The target is a head completion/stabilization protein from Pseudomonas, or possibly one domain of it: MHIDETYTAASRPQRWVGCHDPFWPRVSLNGLRDRLALSPEISEARLEVAAHAAVLKAAAAFAQWRRCLRARGIQRLQDLNRHAAGRRLTHCYLRCVTLETRSLLRSSLAMPCGSLAH

The starting design is a 94-residue minibinder: SYLSPEDQEIEKEAAKLMAEAVKNANAEEARKVAEKFSDHALMVLVALDEGKDALLDAGIKGEKYKAVKELIQEMKPILNKQSMENVLKALGLN

A model of the two together, with the target as the first chain:
């Protein structure tokens, strides 16, 4: 029996990326494809590399948030999702991941020209 | 979705106004957007980044791109500070 590696975007298995720090939620690669309306020609491997780098960059950009919330006893960003303000923060983090993924896919190089760091 | 309908409308309006300010490299317009949505500075911060990304999509470079980078460098610390204050207060963690 063999695994069929030739499939459309609609048939792709669900894959997730995240950084080593459990504070940050994992991000679905299929979700990124949908939000970015990616060409089917962009390989899963290219997307995974870009998304992984984007997660690291977004986590760095939001590092002050992590420090501040961890100091107040918050272990995971998703633990705040029962509050509207927590959902807004989670939304903005995921939006940052999405924008950075698009930036990295454009450049084909590892380093985007724009910085989200603070 | 994570956002309430009210928050979705705020996000859309902030994105629209900030896209125009960034397109024009107009720091005064950008500051006015931040003032208008001072209770949702995090949405404005994301709108700022989206505006920058849209200009990169359009191939903007040279002096126009430099002016946009300078506007972003001015606005980001202001928006970061305000957004932290907003969210911590709303969560009762301030």

The site is almost entirely helical. One part, spanning target residues 61 to 72, displays Phe62, Trp65 and Cys68. Another, spanning target residues 80 to 106, mixes nonpolar side chains such as Leu89, Cys92 and Leu99 with Arg87, Arg88, Arg95, Arg102 and Arg106. The binder meets this surface with its N-terminal loop, helices 1, 3 and 4, and its C-terminal tail.

All structures and binding effects described here come from computation, not from experiment. Each round makes one substitution in the binder and compares the variant with the best design so far.

## Round 1: Leu3→Thr

The Leu3→Thr variant is predicted to bind the target less well. Leu3, in the binder's N-terminal loop, lies against target Arg88 and His91. Threonine still reaches His91 but loses Arg88. Leucine is probably long enough to cover the hydrocarbon stem of the arginine, whereas the shorter, more polar threonine is not. Leu3 stays.

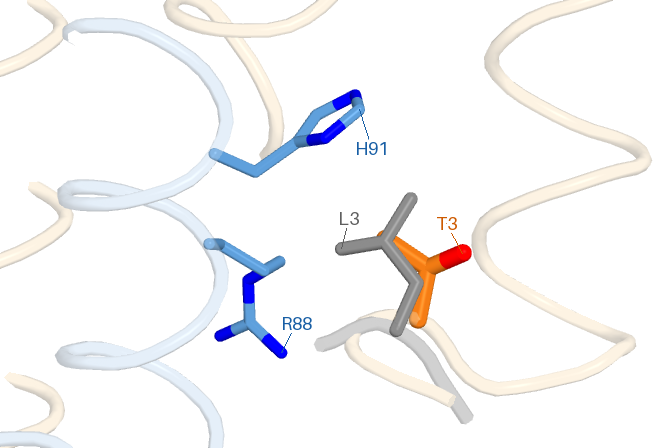
Leu3→Thr beside target Arg88 and His91, with the old side chain in gray, the new one in orange and target residues in blue. Here and below, any dashes link polar atoms that lie close in one sampled model; a bond that most other predictions lack is treated as absent in the text.

## Round 2: Asp49→Phe

Asp49→Phe brings a large predicted loss of affinity. Asp49, in binder helix 3, only grazes target Leu99, and phenylalanine finds no lasting partner. Binder Tyr2 and Val87 pick up contacts elsewhere, but the neighboring Glu50 loses its salt bridge to target Arg95 and its contact with Leu99. The bulky ring may disturb how this helix sits, and the substitution is discarded.

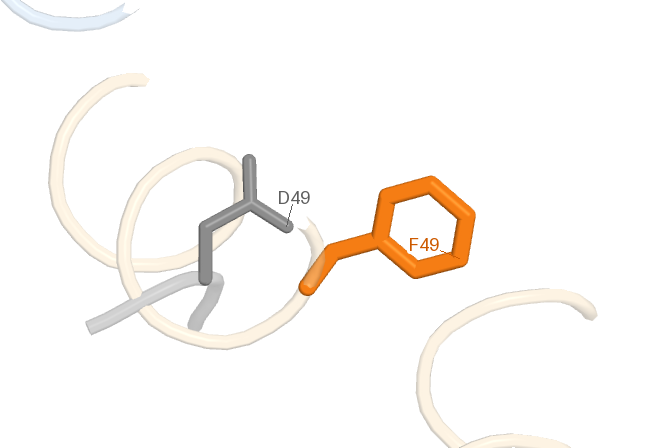
Asp49→Phe, with the old binder overlaid on the new pose and no target residue near enough to draw.

## Round 3: Leu42→Lys

The Leu42→Lys variant shows sharply reduced binding in the model. Leu42, in binder helix 3, rests on target Leu89 and Cys92. With lysine there, the complex cannot be placed reliably, so its new contacts are unknown. A plausible cause is the cost of pushing a positive charge into a nonpolar patch on an already arginine-rich surface. Leucine is retained.

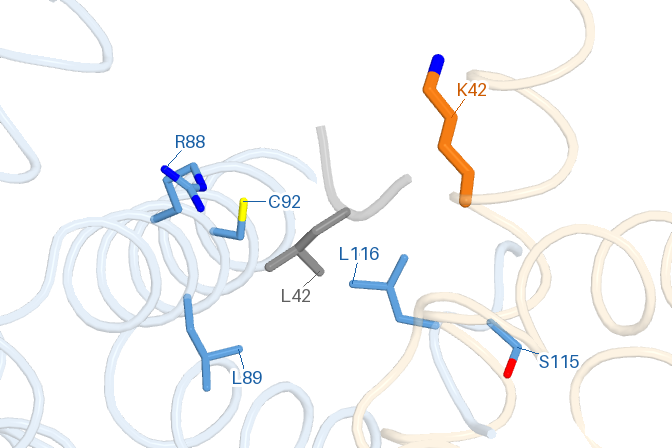
Leu42→Lys, with the variant overlaid on the earlier design's pose near target Arg88, Leu89, Cys92, Ser115 and Leu116.

## Round 4: Leu3→Asn

Swapped into the best design so far, Leu3→Asn impairs predicted binding. Asparagine holds neither target Arg88 nor His91. Binder Tyr2 also slips off target Thr90 and Leu94, and the distant Asp53 loses its salt bridge to target Arg106. Together with round 1, this suggests that leucine's nonpolar bulk helps secure the N-terminal loop, so it again stays.

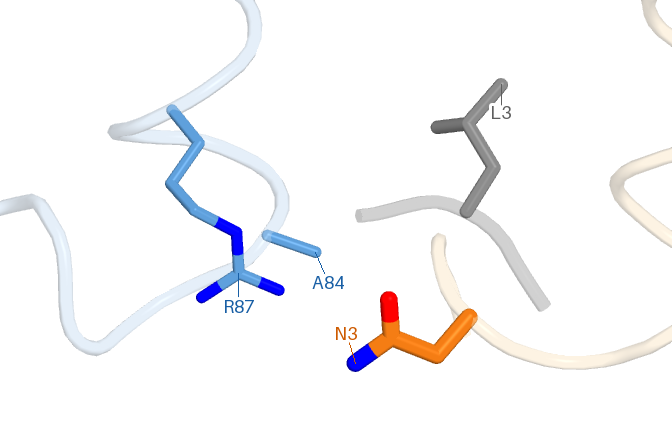
Leu3→Asn, with the old binder overlaid on the new pose near target Ala84 and Arg87.

## Round 5: Ala90→Val

If the binder acquires Ala90→Val, the complex is expected to be less stable. Ala90, in binder helix 4, just brushes target Ala85 and Arg88. Valine makes firmer contact with Ala85, and binder Glu11 gains a salt bridge to target Arg95, so the contacts do not explain the decline. One possibility is that the β-branched valine suits the helix less well than alanine, which is kept.

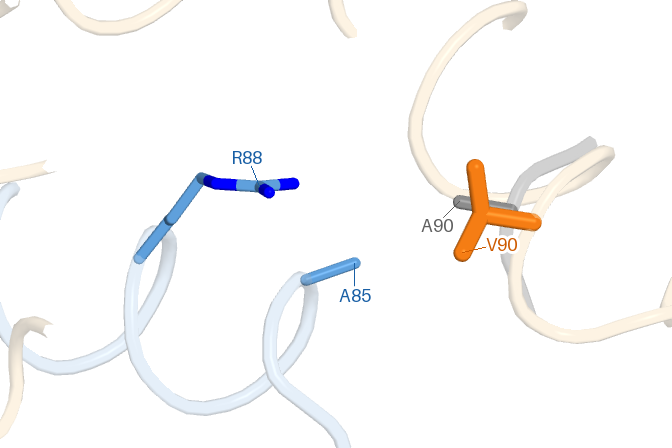
Ala90→Val beside target Ala85 and Arg88.

## Round 6: Asp57→Ile

Predicted binding after Asp57→Ile is greatly reduced. Asp57, in binder helix 3, forms salt bridges with target Arg102 and Arg106, whereas isoleucine has no charge and makes no stable contact. The binder shifts: its Glu11 leaves target His91 for Arg95, its Asp39 pairs with target Arg88, and its Leu42 comes off target Leu89. The aspartate seems to anchor this end of the interface, and it remains.

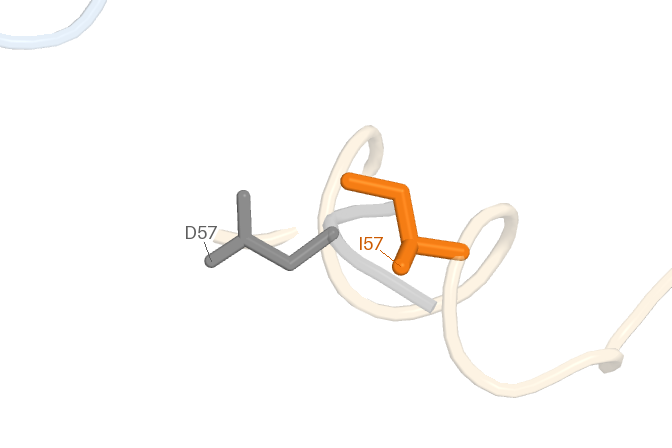
Asp57→Ile, with the old binder overlaid on the new pose and no target residue within drawing range.

## Round 7: Asp53→Ile

The Asp53→Ile variant is predicted to bind about as well as before. Asp53 lies one helical turn from binder Asp57 and pairs with the same target arginines, Arg102 and Arg106. Isoleucine gives up those salt bridges and leans on target Leu99, while binder Tyr2 gains contact with target His91. Nonpolar contact may offset the lost charge, or Asp57 may satisfy the arginines well enough alone. With no clear gain, the substitution is not adopted.

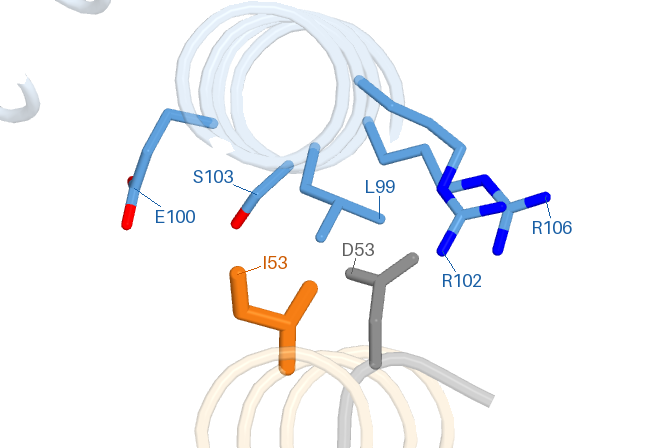
Asp53→Ile among target Leu99, Glu100, Arg102, Ser103 and Arg106.

## Round 8: Val87→Tyr

Val87→Tyr carries a large predicted penalty in affinity. Val87, in binder helix 4, sits against target Trp65. Tyrosine keeps that contact and extends to target Ala85, Arg88 and Leu89. Other contacts appear too, but binder Leu93 stops packing against target Arg72, and binder Asp53 loses target Arg106. The ring is probably too large for the space, so that it touches more residues while spoiling the overall fit. Valine stays.

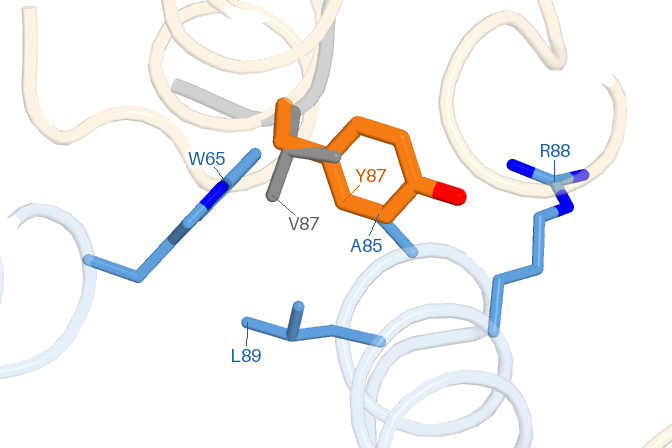
Val87→Tyr among target Trp65, Ala85, Arg88 and Leu89.

## Round 9: Asn80→Leu

The Asn80→Leu variant shows improved binding in the model. Asn80, in binder helix 4, has no consistent contact with the target. Leucine settles against target Phe62 and Trp65, and binder Ser83 gains a hydrogen bond to Trp65. The likely benefit is that a nonpolar side chain now shields aromatic surface that asparagine leaves unused. This variant becomes the best design so far, and the substitution is carried forward.

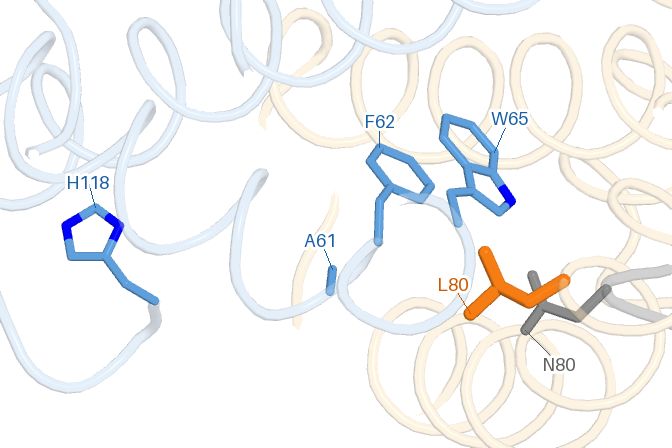
Asn80→Leu near target Ala61, Phe62, Trp65 and His118.

## Round 10: Met43→Gly

Introduced into the best design so far, Met43→Gly weakens predicted binding. Met43, in binder helix 3, lies along target Arg88, whereas glycine only skims target Cys92 and Arg95. The binder moves, and although its His40 takes up contact with Arg88, its Leu42 trades target Arg88 and Leu89 for Phe62, and its Val46 leaves Cys92. Glycine removes a packing surface and tends to loosen helices; either effect could be responsible. Methionine is retained.

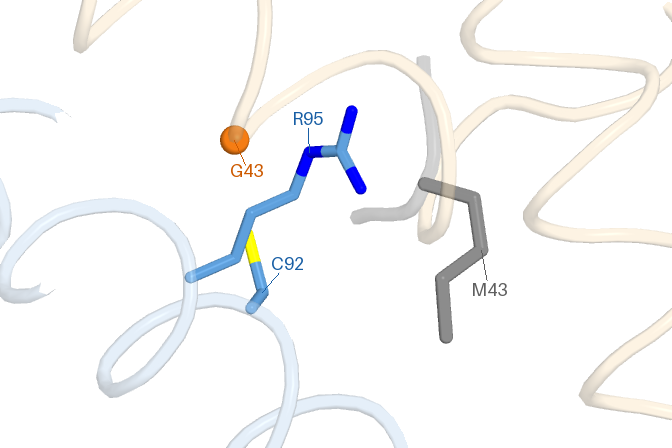
Met43→Gly, with the old binder overlaid on the new pose near target Cys92 and Arg95.

## Round 11: Asp53→Gln

With Asp53→Gln, the complex is expected to be about as stable as before. In the current design, binder Asp53 touches target Leu99 as well as pairing with Arg102 and Arg106. Glutamine rests against Leu99 and Arg102 without forming salt bridges. As in round 7, the charge at this position appears dispensable while binder Asp57 is present. The best design so far is unchanged.

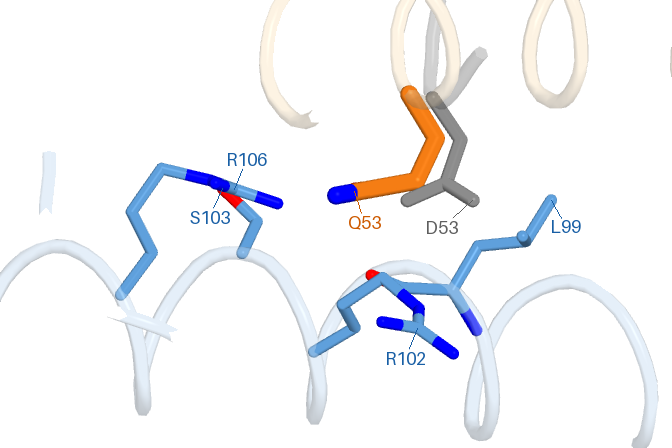
Asp53→Gln among target Leu99, Arg102, Ser103 and Arg106.

## Round 12: Met84→Gln

Predicted binding after Met84→Gln is essentially unchanged. Met84, in binder helix 4, contacts target Trp65 and Cys68, and glutamine does the same. Nearby contacts reshuffle, with binder Val87 gaining target Trp65 as binder Leu80 loses it. The two side chains are similar in length and flexibility, which may matter more here than polarity. Methionine stays.

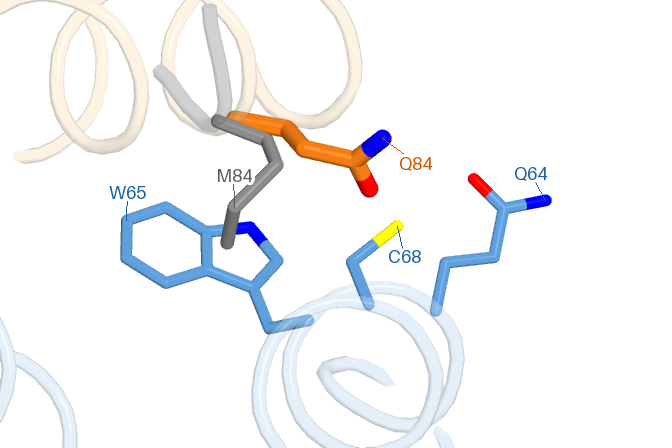
Met84→Gln beside target Gln64, Trp65 and Cys68.

## Round 13: Leu56→Ile

The Leu56→Ile variant binds about equally well, according to the prediction. Leu56, in binder helix 3, lies against target Arg106, and its isomer preserves that contact. This edge of the interface seems indifferent to where the side chain branches, and the substitution is not taken up.

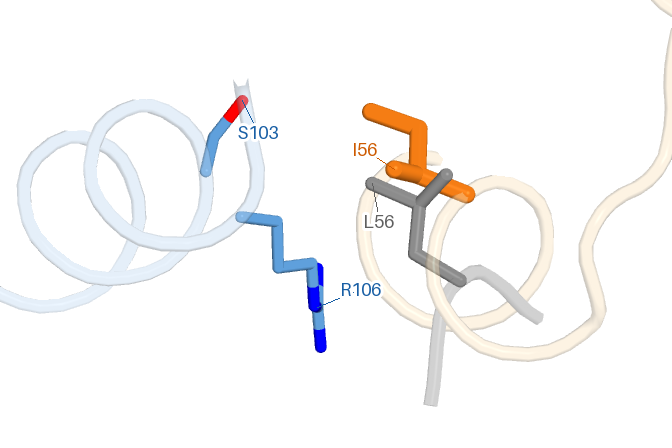
Leu56→Ile beside target Ser103 and Arg106.

## Round 14: Ser83→Glu

Ser83→Glu has little predicted effect on affinity. Ser83, in binder helix 4, hydrogen-bonds to target Trp65, while glutamate simply packs against it. Elsewhere, binder Leu42 exchanges target Arg88 for Phe62, and binder Asp53 loses target Leu99 and Arg102. The serine's hydrogen bond therefore looks replaceable, although glutamate offers no advantage and is not kept.

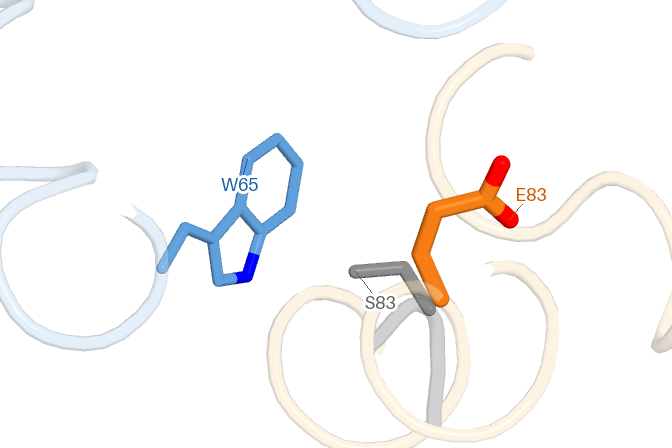
Ser83→Glu beside target Trp65.

## Round 15: Tyr2→Phe

The Tyr2→Phe variant shows much the same binding in the model. Tyr2, in the binder's N-terminal loop, makes a backbone hydrogen bond to target Arg87 and packs against Arg87, Thr90 and Leu94. Phenylalanine keeps the hydrogen bond but packs only against Thr90. The hydroxyl group and the extra contacts apparently contribute little. Tyrosine remains.

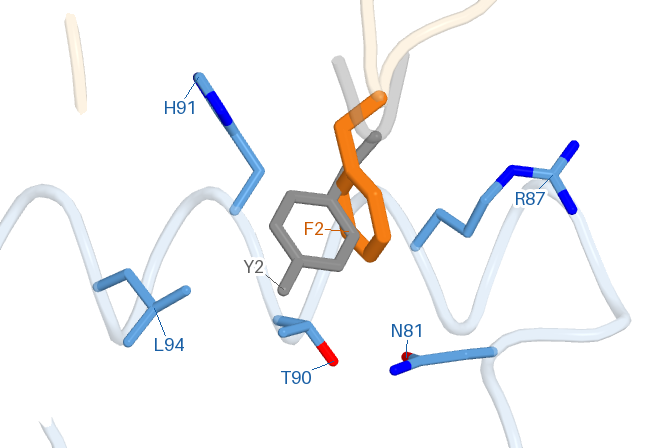
Tyr2→Phe among target Asn81, Arg87, Thr90, His91 and Leu94.

## Round 16: Leu80→Ile

Placed in the best design so far, Leu80→Ile strengthens predicted binding. Binder Leu80 packs against target Phe62 and Trp65. Isoleucine keeps Phe62 and engages Trp65 through a backbone hydrogen bond instead. Binder Leu45 also reaches target Cys92, and binder Met84 reaches target Leu89. Because both isomers are nonpolar, the gain probably comes from shape, with isoleucine letting helices 3 and 4 seat more closely on the target. The substitution is carried forward.

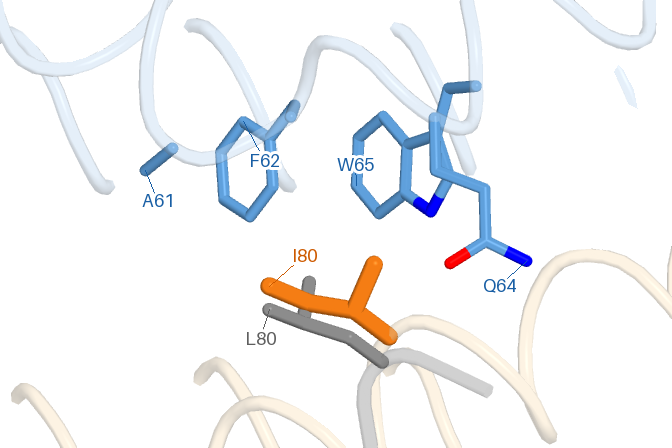
Leu80→Ile near target Ala61, Phe62, Gln64 and Trp65.

## Round 17: Asp53→Glu

Should the binder acquire Asp53→Glu, the predicted stability of the complex stays about the same. The longer acid keeps the salt bridge to target Arg106 but loses the one to Arg102, along with the contact with Leu99. Nonpolar, neutral polar and acidic replacements have all been tolerated at binder position 53, suggesting that no particular interaction there is critical. Aspartate is retained.

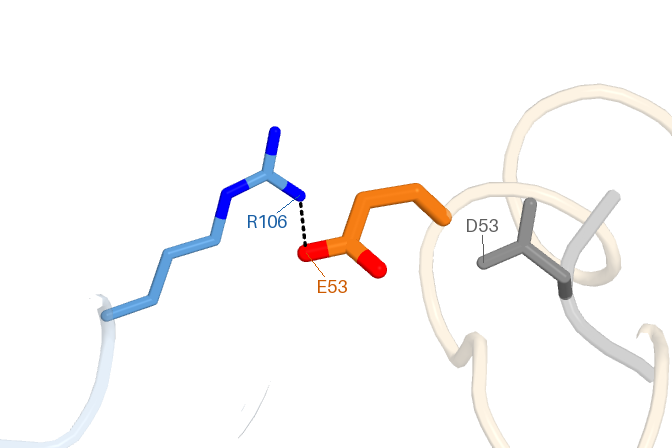
Asp53→Glu, with the old binder overlaid on the new pose near target Arg106.

## The final design

The best design overall is that of round 16: SYLSPEDQEIEKEAAKLMAEAVKNANAEEARKVAEKFSDHALMVLVALDEGKDALLDAGIKGEKYKAVKELIQEMKPILIKQSMENVLKALGLN

It differs from the start only by Asn80→Ile, reached by way of leucine. Its predicted binding is far better than that of the starting design, and its interface is modelled with confidence.

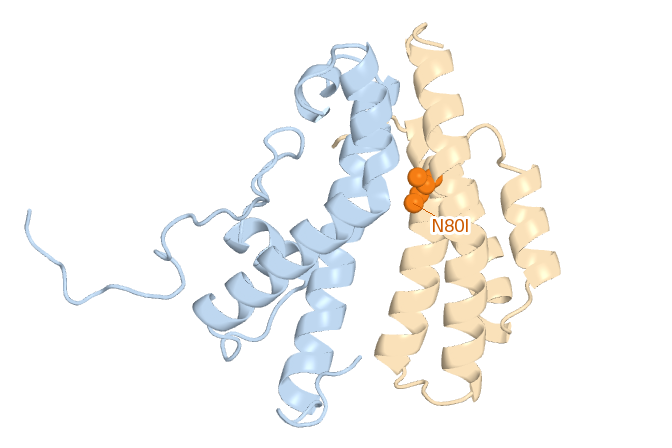
The whole final complex, with the target in pale blue, the binder in pale orange and the side chain that differs from the start as orange spheres.

## What this target wants from a binder

The predictions favor a well-fitted nonpolar center with acidic support along helix 3. Binder position 80 does best with an aliphatic side chain against target Phe62 and Trp65, isoleucine ahead of leucine. Leucine is favored at binder position 42, over target Leu89 and Cys92, and at position 3, over target Arg88 and His91. Methionine is preferred to glycine at position 43, and the compact Val87 and Ala90 to the larger residues tried.

Among the binder's acids, Asp57 appears to be the key partner for target Arg102 and Arg106. Binder Asp7 and Glu50 also pair with target Arg88 and Arg95, respectively, but neither is tested directly. Binder position 53 is permissive, and positions 2, 56, 83 and 84 each accept the one alternative tried.

The models argue against a positive charge at binder position 42, smaller polar residues at 3, glycine at 43, trading the acid at 57 for a nonpolar residue, and aromatic bulk at 49 or 87. Extra contact alone is no guarantee: the predicted gains come from covering unused aromatic surface on the target with a side chain that fits it.